# Tuning a nanobody against Clostridium ORFA, side chain by side chain

The target was the ORFA polypeptide from Clostridium, possibly just one domain of it. Its binding site consisted mostly of strands, with some adjoining loops, and mixed aromatic side chains with lysines and polar residues.

Target sequence: MKQDALITGVKKYNFKNNDGENVKGAKISYLIDESDTDGENITGYLPRQASIKDMSLISGLVELPGVYEINFKTVSGANNKEELKIIGIDFQKSCDFKNVFVG

The binder was a 125-residue nanobody, numbered here sequentially along the chain, as is the target.

Starting nanobody: QVQLVETGGGLVQAGGSLRLSCAASGRSLSNYDIAWFRQAPGTEREFVALIVDFGATLYADSVKGRFVISRDNDKNMAYLQMNSLKSEDTAIYYCGADGFGRDPDLTSAEEYDYWGQGTQVTVSS

Predicted starting complex, target first:
Amino acid sequence: MKQDALITGVKKYNFKNNDGENVKGAKISYLIDESDTDGENITGYLPRQASIKDMSLISGLVELPGVYEINFKTVSGANNKEELKIIGIDFQKSCDFKNVFVG
Amino acid sequence: QVQLVETGGGLVQAGGSLRLSCAASGRSLSNYDIAWFRQAPGTEREFVALIVDFGATLYADSVKGRFVISRDNDKNMAYLQMNSLKSEDTAIYYCGADGFGRDPDLTSAEEYDYWGQGTQVTVSS
């Protein structure tokens, strides 16, 4: 499943486990063109997030914020629950985010 | 928004075991890092254990080798197995979830945006 997204940031894990090994991985924050409005308590587009173990997927996230195509793989868990895992992130176009603030 | 509820606390004798559960609703725990903290009266919340989305863990030195954190994303649950309990383990235990916090220190309570209401663990001698 492919999803166009505005990826707004990436945060790499920065800790060592009890065996002294660096934990590899990252989280991304992103928006999609799908409103999260729900009743009176939620309005607009809320940040979404995903964790990524394969650091090769985030090496191209040099243009942030930026528009990317995120490739998800659906996997079945126990009780037939669906889970989405990111298997690819492809740059689409730049986002002129800083000019949002210029009058 | 994720909502968390802790269960499994109670009174146990020193040397005993308890298993705490953290049930999530509203959103899947997939892509969240989960931690257990505890708080005794008159103290700040103390880090106990964490598990990131893909399973890497870290324990406070005071519980390493006695406690085991785990998660079951299919059931939207996290767990803390507490063995060889001591009176010093008496506290309210809180489950916290971190989506995309601004504090890079995952052992800091300020990194976690979502919290349960806590479950009391009392270890008697």
């Amino acid at each position: 499943m492919k999803q166009d997204a505005l990826i707004t940031g990436v945060k790499k894990y920065n800790f060592k486990n009890n065996d002294g090994e660096n934990v590899k991985g990252a989280k991304i924050s992103y928006l999609i063109d799908e409103s999260d409005t729900d009743g009176e308590n939620i309005t607009g587009y809320l940040p979404r997030q995903a964790s990524i173990k394969d650091m090769s997927l985030i090496s191209g996230l040099v243009e942030l914020p930026g528009v990317y195509e995120i490739n998800f793989k659906t996997v079945s868990g126990a009780n037939n629950k669906e889970e989405l895992k990111i298997i690819g992130i492809d740059f689409q176009k730049s986002c002129d985010f800083k000019n949002v603030f210029v009058g | 928004q994720v909502q968390l509820v802790e269960t499994g606390g109670g009174l146990v004798q020193a040397g005993g075991s308890l298993r705490l559960s953290c049930a999530a609703s509203g959103r899947s725990l997939s892509n969240y890092d989960i931690a257990w903290f505890r708080q005794a009266p008159g103290t700040e919340r103390e880090f106990v254990a964490l598990i990131v989305d893909f399973g890497a863990t870290l324990y406070a030195d005071s519980v390493k080798g006695r406690f085991v954190i785990s998660r079951d994303n299919d059931k939207n649950m996290a767990y803390l197995q507490m063995n060889s309990l001591k009176s010093e383990d008496t506290a309210i235990y809180y489950c916290g979830a971190d989506g995309f916090g601004r504090d890079p220190d995952l052992t800091s309570a300020e990194e976690y945006d979502y919290w349960g209401q806590g479950t009391q663990v009392t270890v008697s001698s």

All structures and outcomes below are computed predictions, and none was measured in a lab. A script chose the changes, always in the binder, and each variant was built on the running best and compared with it.

## 1. N31R + L50R

In CDR1, N31 lay against target A50 and hydrogen-bonded to the backbone of target S51. In CDR2, L50 touched target F15. The double change ranked far worse and gave no reliable binding pose. Long, charged arginines may fit poorly in these close contacts, though either could have been responsible.

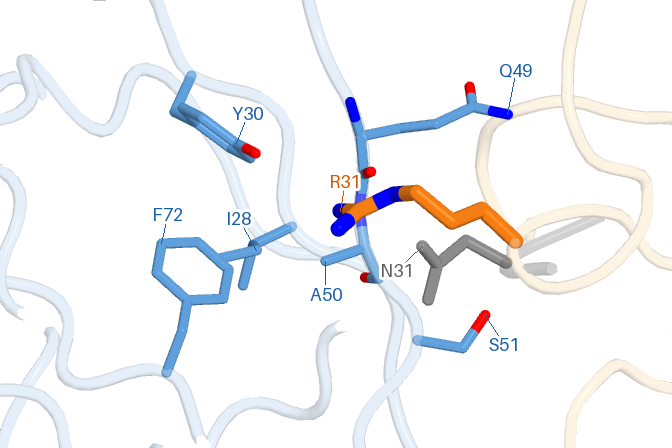
N31R laid onto the earlier design's pose near target Q49, A50 and S51, with the old side chain gray, the new one orange and target residues blue. In every panel, a dashed line is a polar contact in that particular model; the text counts only contacts that most of the models share.

## 2. Y32D

Y32, in CDR1, only grazed target Q49. Replacing it was predicted to be neutral, and the starting design remained the running best. The aspartate brushed target K27 and Q49 while nearby hydrogen bonds rearranged, so the ring had probably contributed little.

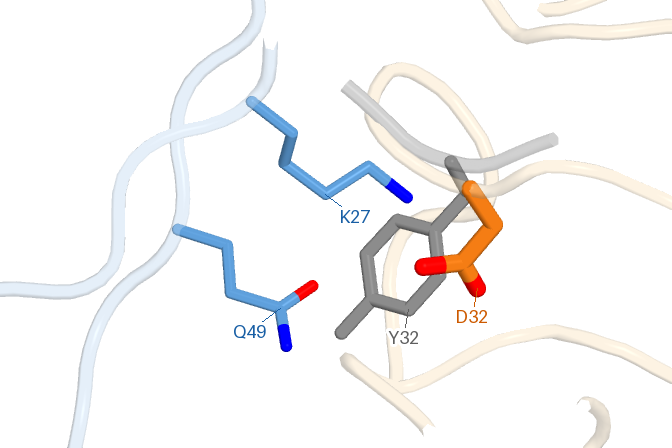
Y32D beside target K27 and Q49.

## 3. N31T + G101I

N31 contacted target A50 and S51, while G101 in CDR3 made a backbone hydrogen bond to target K11. This variant ranked worse, and its pose was uncertain. A branched side chain might prevent a backbone shape that glycine allows, but the two changes were not separated here.

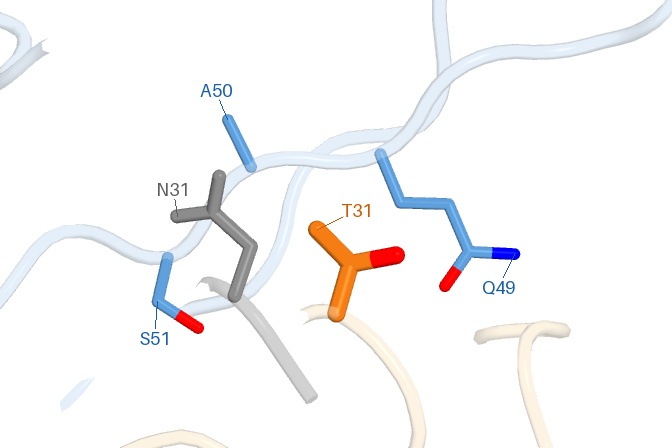
N31T with target Q49, A50 and S51.

## 4. D53H + D98Y

D53 in CDR2 rested on target S51. D98 in CDR3 held target K27 through a salt bridge and a backbone hydrogen bond. Together the changes were predicted to be harmful, and no dependable pose emerged. Losing the charge pair is one plausible cause, and added bulk at either position is another.

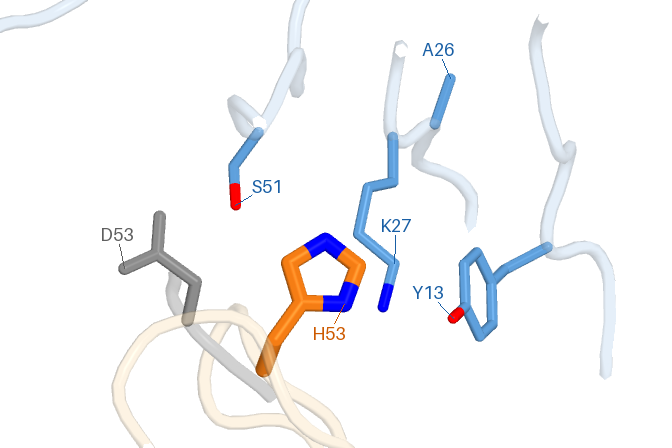
D53H near target Y13, K27 and S51.

## 5. L58E

The CDR2 leucine L58 lay across target F15, N17 and N18. Glutamate ranked far worse, leaving the binder without a convincing placement. A carboxylate prefers water and is probably a poor cover for a phenylalanine ring.

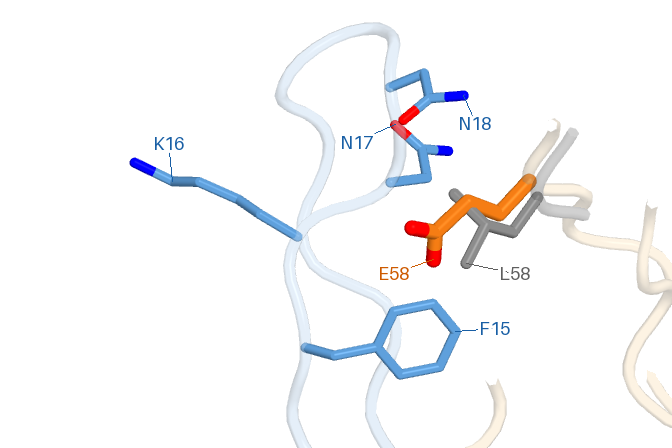
L58E alongside target F15, N17 and N18.

## 6. G101E

G101 reached target K11 through its backbone. The change was predicted to be strongly deleterious, and the pose could not be trusted. Although glutamate can pair with lysine, the loop may need glycine's small size or flexibility more than an extra charge.

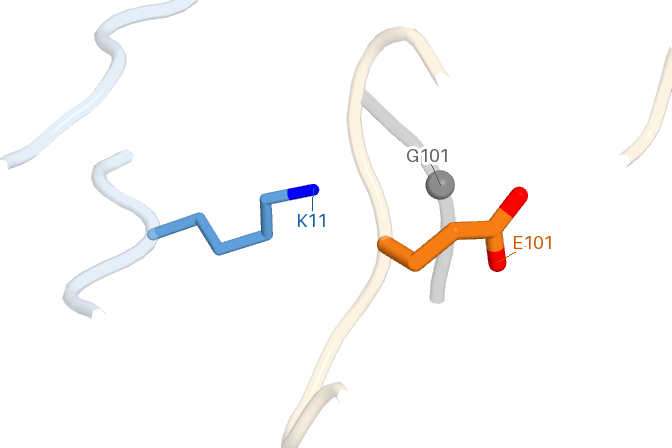
G101E next to target K11.

## 7. V52I

V52 in CDR2 sat against target Y13 and F15. Isoleucine ranked better, and this variant became the running best. It kept both aromatic contacts, while binder F54 shifted from target V23 and G25 toward target S51 and I52. The extra carbon probably filled the space by the rings more fully while preserving valine's branching near the backbone.

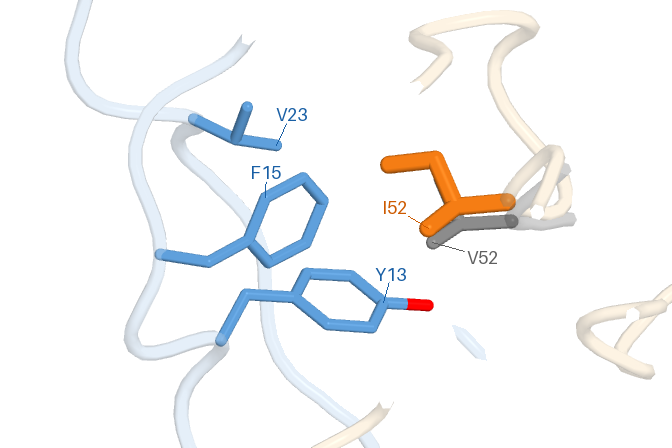
V52I with target Y13, F15 and V23.

## 8. G101Q

This change returned to the glycine whose backbone bonded to target K11. Glutamine ranked far worse than the running best, with no credible pose. Since an uncharged side chain fared as poorly as glutamate had, limited room or backbone geometry seems a likelier explanation than charge.

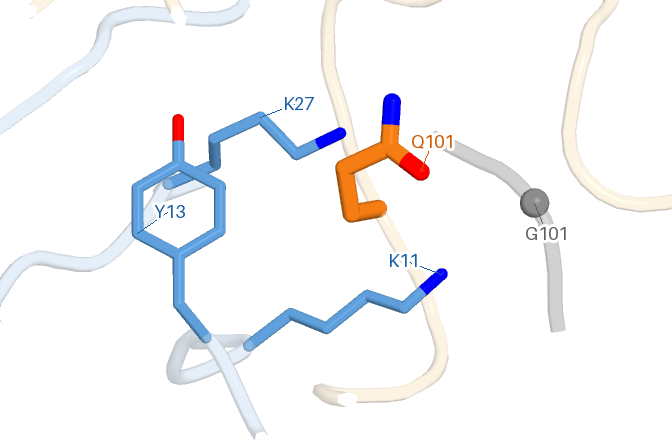
G101Q laid onto the earlier design's pose near target K11, Y13 and K27.

## 9. E111K

E111 in CDR3 formed a salt bridge with target K11. Reversing its charge was predicted to be very harmful. The new lysine sat close to target K11, probably turning attraction into repulsion, and binder L50 also lost contact with target F15.

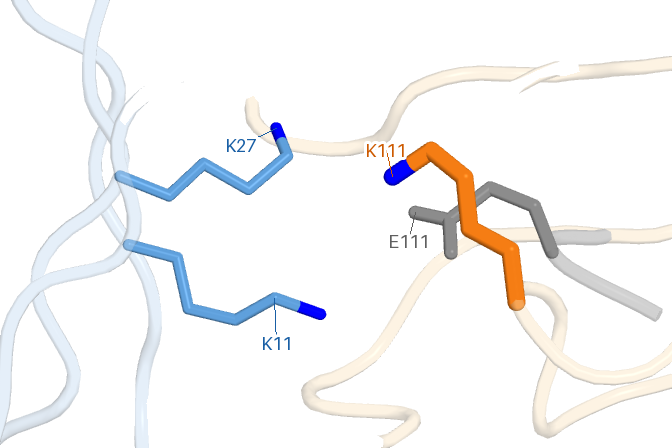
E111K near target K11 and K27.

## 10. Y59R

Y59 in CDR2 touched target N18 and hydrogen-bonded to it through the backbone. Arginine was predicted to be harmless but offered no gain, so it was not kept. The packing disappeared while the backbone bond survived, suggesting that the side chain mattered little.

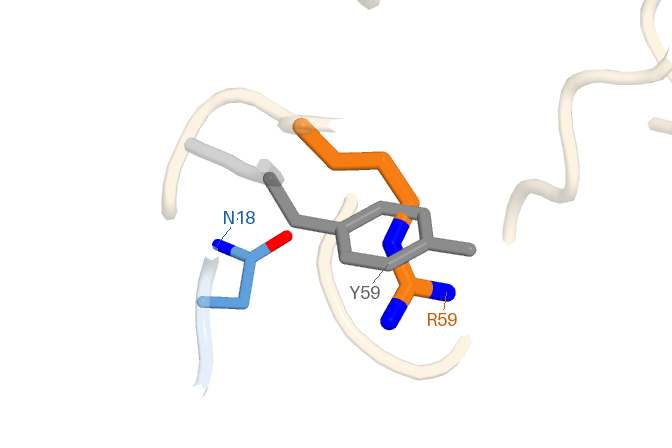
Y59R beside target N18.

## 11. I52L + D98N

Binder I52 contacted target Y13 and F15, and D98 paired with target K27. The variant ranked far worse. L52 touched F15 but no longer Y13, and binder D33 lost Y13 too. N98 gave up the salt bridge and made a backbone bond to target Q49. Altered branching, lost charge or both could explain the drop.

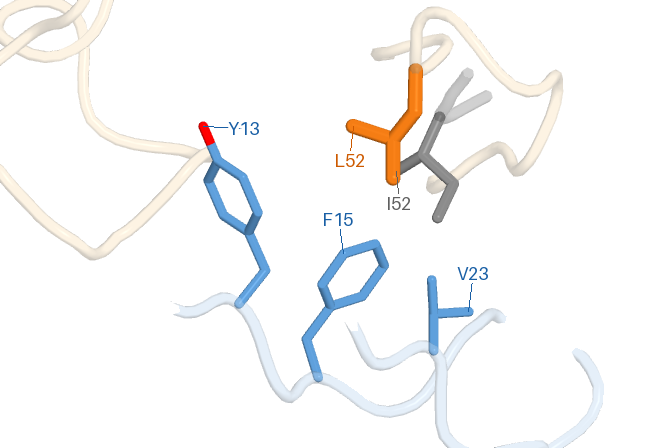
I52L with target Y13, F15 and V23.

## 12. S28L

In the running best, S28 of CDR1 hydrogen-bonded to target E83. Leucine ranked about the same and was not carried forward. It leaned on target K81 instead, apparently trading one modest contact for another.

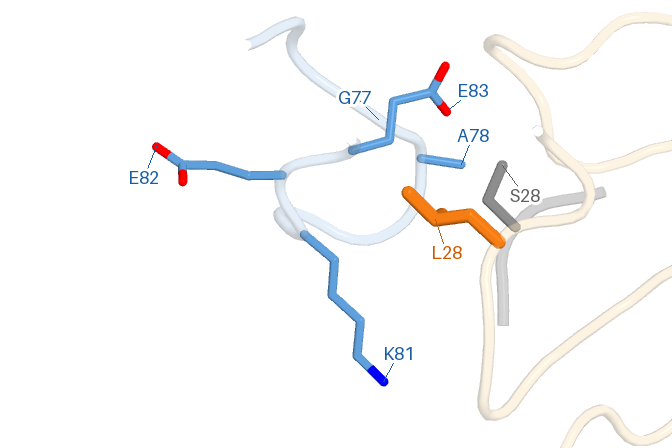
S28L near target A78, K81 and E83.

## 13. N31T + D53S

N31 contacted target Q49, A50 and S51. D53 touched target S51 and, in this running best, formed a salt bridge with target K85. The pair was predicted to be neutral and was set aside. T31 retained much of asparagine's role, and S53 hydrogen-bonded to target Y13 and S51. Small polar residues seemed acceptable here, which casts more suspicion on G101I in variant 3.

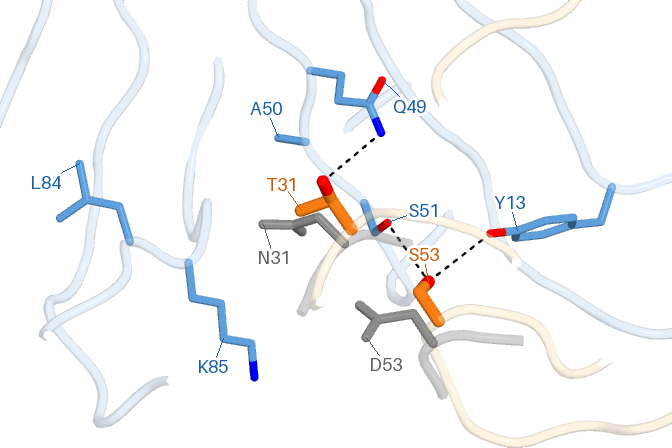
N31T + D53S among target Y13, Q49, A50, S51 and K85.

## 14. Y32D + D53P

Y32 skimmed target Q49, while D53 contacted target S51 and K85. This combination was predicted to be beneficial and became the running best, with V52I retained. D32 lightly touched target K27, and P53 stayed against S51 without the salt bridge.

The contacts do not explain the gain. Proline may have steadied CDR2, since Y32D alone had been neutral, but that was in an earlier design and D53P was never tried alone.

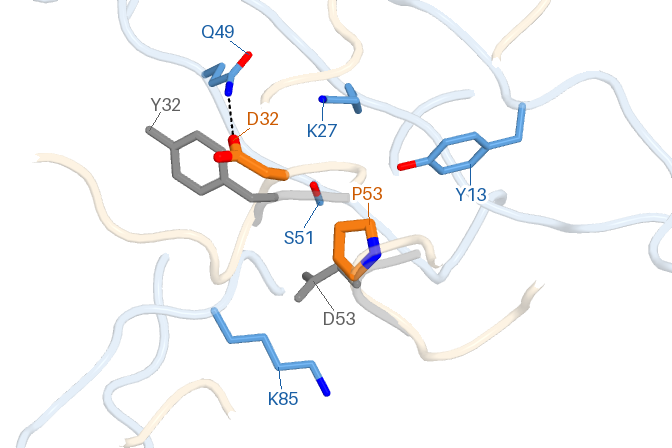
Y32D + D53P near target K27, Q49, S51 and K85.

## 15. D33I

D33 in CDR1 packed against target Y13, hydrogen-bonded to it and formed a salt bridge with target K27. Isoleucine was predicted to be helpful and was carried into the new running best. Only the Y13 packing remained at this position. Nearby, binder R27 gained a hydrogen bond to target Q49, and binder F100 lost some packing.

A nonpolar neighbor may suit the tyrosine better than a charge that must shed water. Target K27 also still had acidic partners in binder D32 and D98.

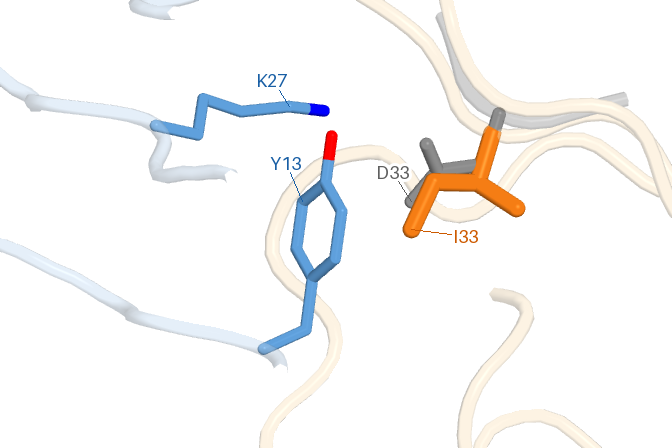
D33I with target Y13 and K27.

## 16. D103Y

D103 in CDR3 made a backbone hydrogen bond to target K11. With tyrosine there, the design ranked about level, and the running best stood. Y103 made no consistent target contact, but binder D98 gained a salt bridge to K11, which may have compensated.

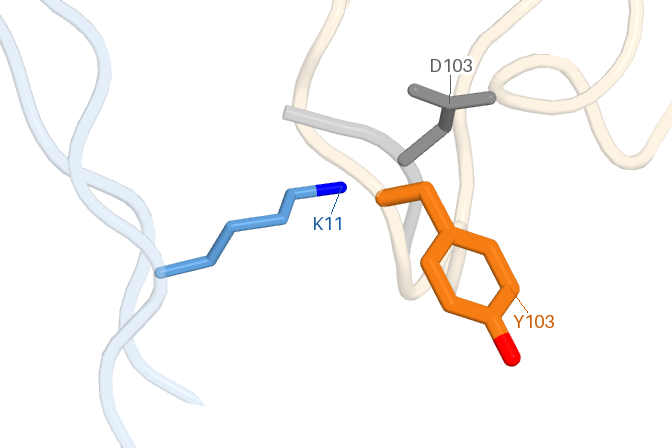
D103Y near target K11.

## 17. L58F + D98Y

L58 rested on target F15 and N17, and D98 paired with target K27. These changes together were predicted to be strongly deleterious. F58 added target N18 to its contacts, and Y98 engaged target K11. However, the salt bridge vanished, as did backbone bonds from binder G99 to target K27 and Q49. Every variant that replaced D98 had ranked lower, which suggests its charge mattered, although each carried a second change.

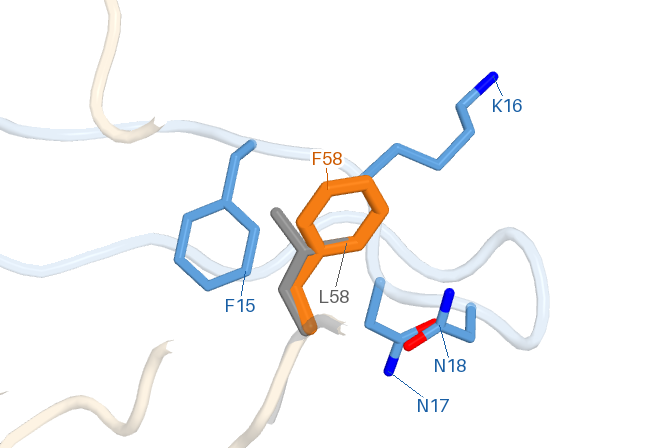
L58F alongside target F15, N17 and N18.

## 18. L106V

L106 in CDR3 touched both target Y13 and F15. Shortening it to valine was predicted to be neutral, and leucine was kept. V106 reached F15 but not Y13, a loss perhaps tolerated because binder I33 and I52 already covered that tyrosine.

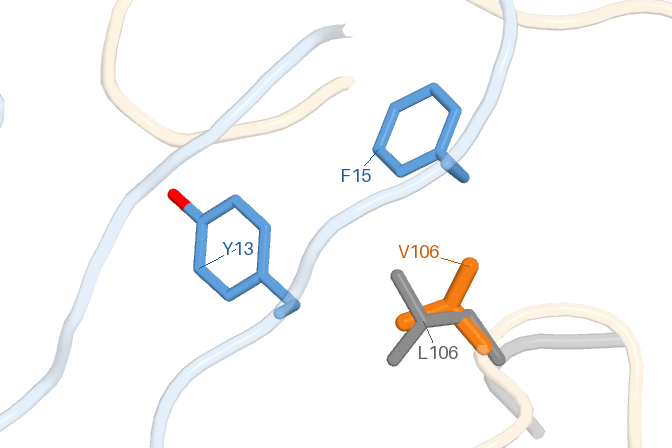
L106V with target Y13 and F15.

## 19. F54I

F54 in CDR2 spread over target S51, I52 and K53. The isoleucine variant ranked far worse. Of those residues it touched only K53, and binder D103 lost its bond to target K11. A broad, flat ring probably spans this stretch in a way that a compact branched side chain cannot.

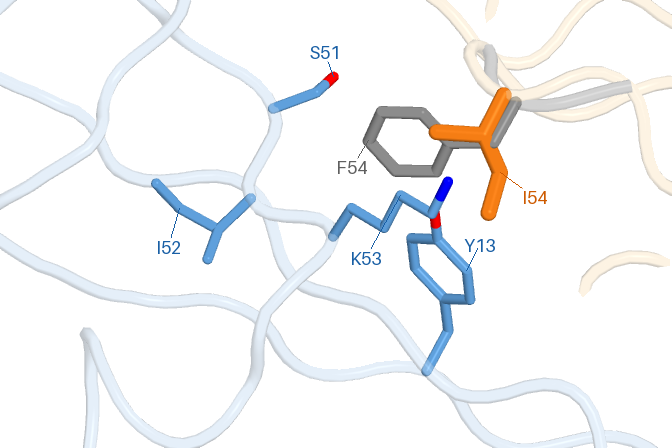
F54I near target S51, I52 and K53.

## The overall best design

The best design was variant 15, carrying Y32D + D33I + V52I + D53P. It ranked far better than the start and had a confidently predicted interface, though whether it really binds is unknown.

Final nanobody: QVQLVETGGGLVQAGGSLRLSCAASGRSLSNDIIAWFRQAPGTEREFVALIIPFGATLYADSVKGRFVISRDNDKNMAYLQMNSLKSEDTAIYYCGADGFGRDPDLTSAEEYDYWGQGTQVTVSS

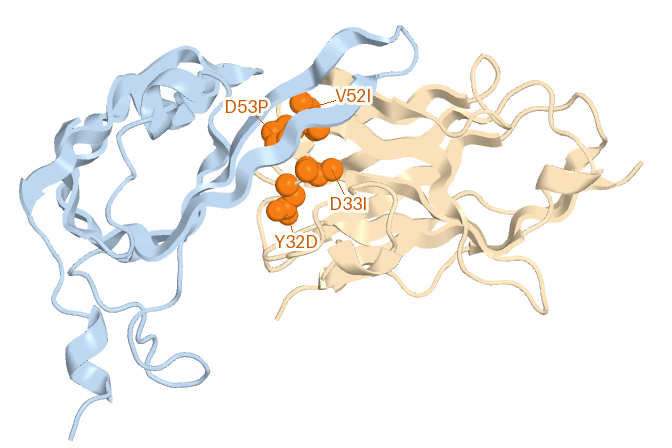
The whole final complex, with the target pale blue, the binder pale orange and side chains that differ from the start shown as orange spheres.

## What this target wants from a binder

The predictions favored nonpolar cover over target Y13 and F15, supplied by binder I33, L50, I52, L58 and L106. Isoleucine outranked aspartate at 33 and valine at 52, while an acid at 58 was strongly disfavored. Along target S51 to K53, they favored the aromatic ring of binder F54, with a small residue beside it. Proline at 53 ranked better in combination with D32.

Target K11 and K27 appeared to want acidic partners: binder E111 for the former, and D98 and D32 for the latter. The evidence was clearest at 111, where a positive charge was predicted to be very harmful. Binder G101 was best left as glycine, since every variant that replaced it ranked lower.

Binder positions 28, 59, 103 and 106 tolerated the changes tried, as did 31 with a small polar residue. Overall, the predictions favored filling the space around the target's aromatic rings and keeping acids by its lysines, while avoiding charge against those rings, a side chain at 101 or the loss of the ring at 54.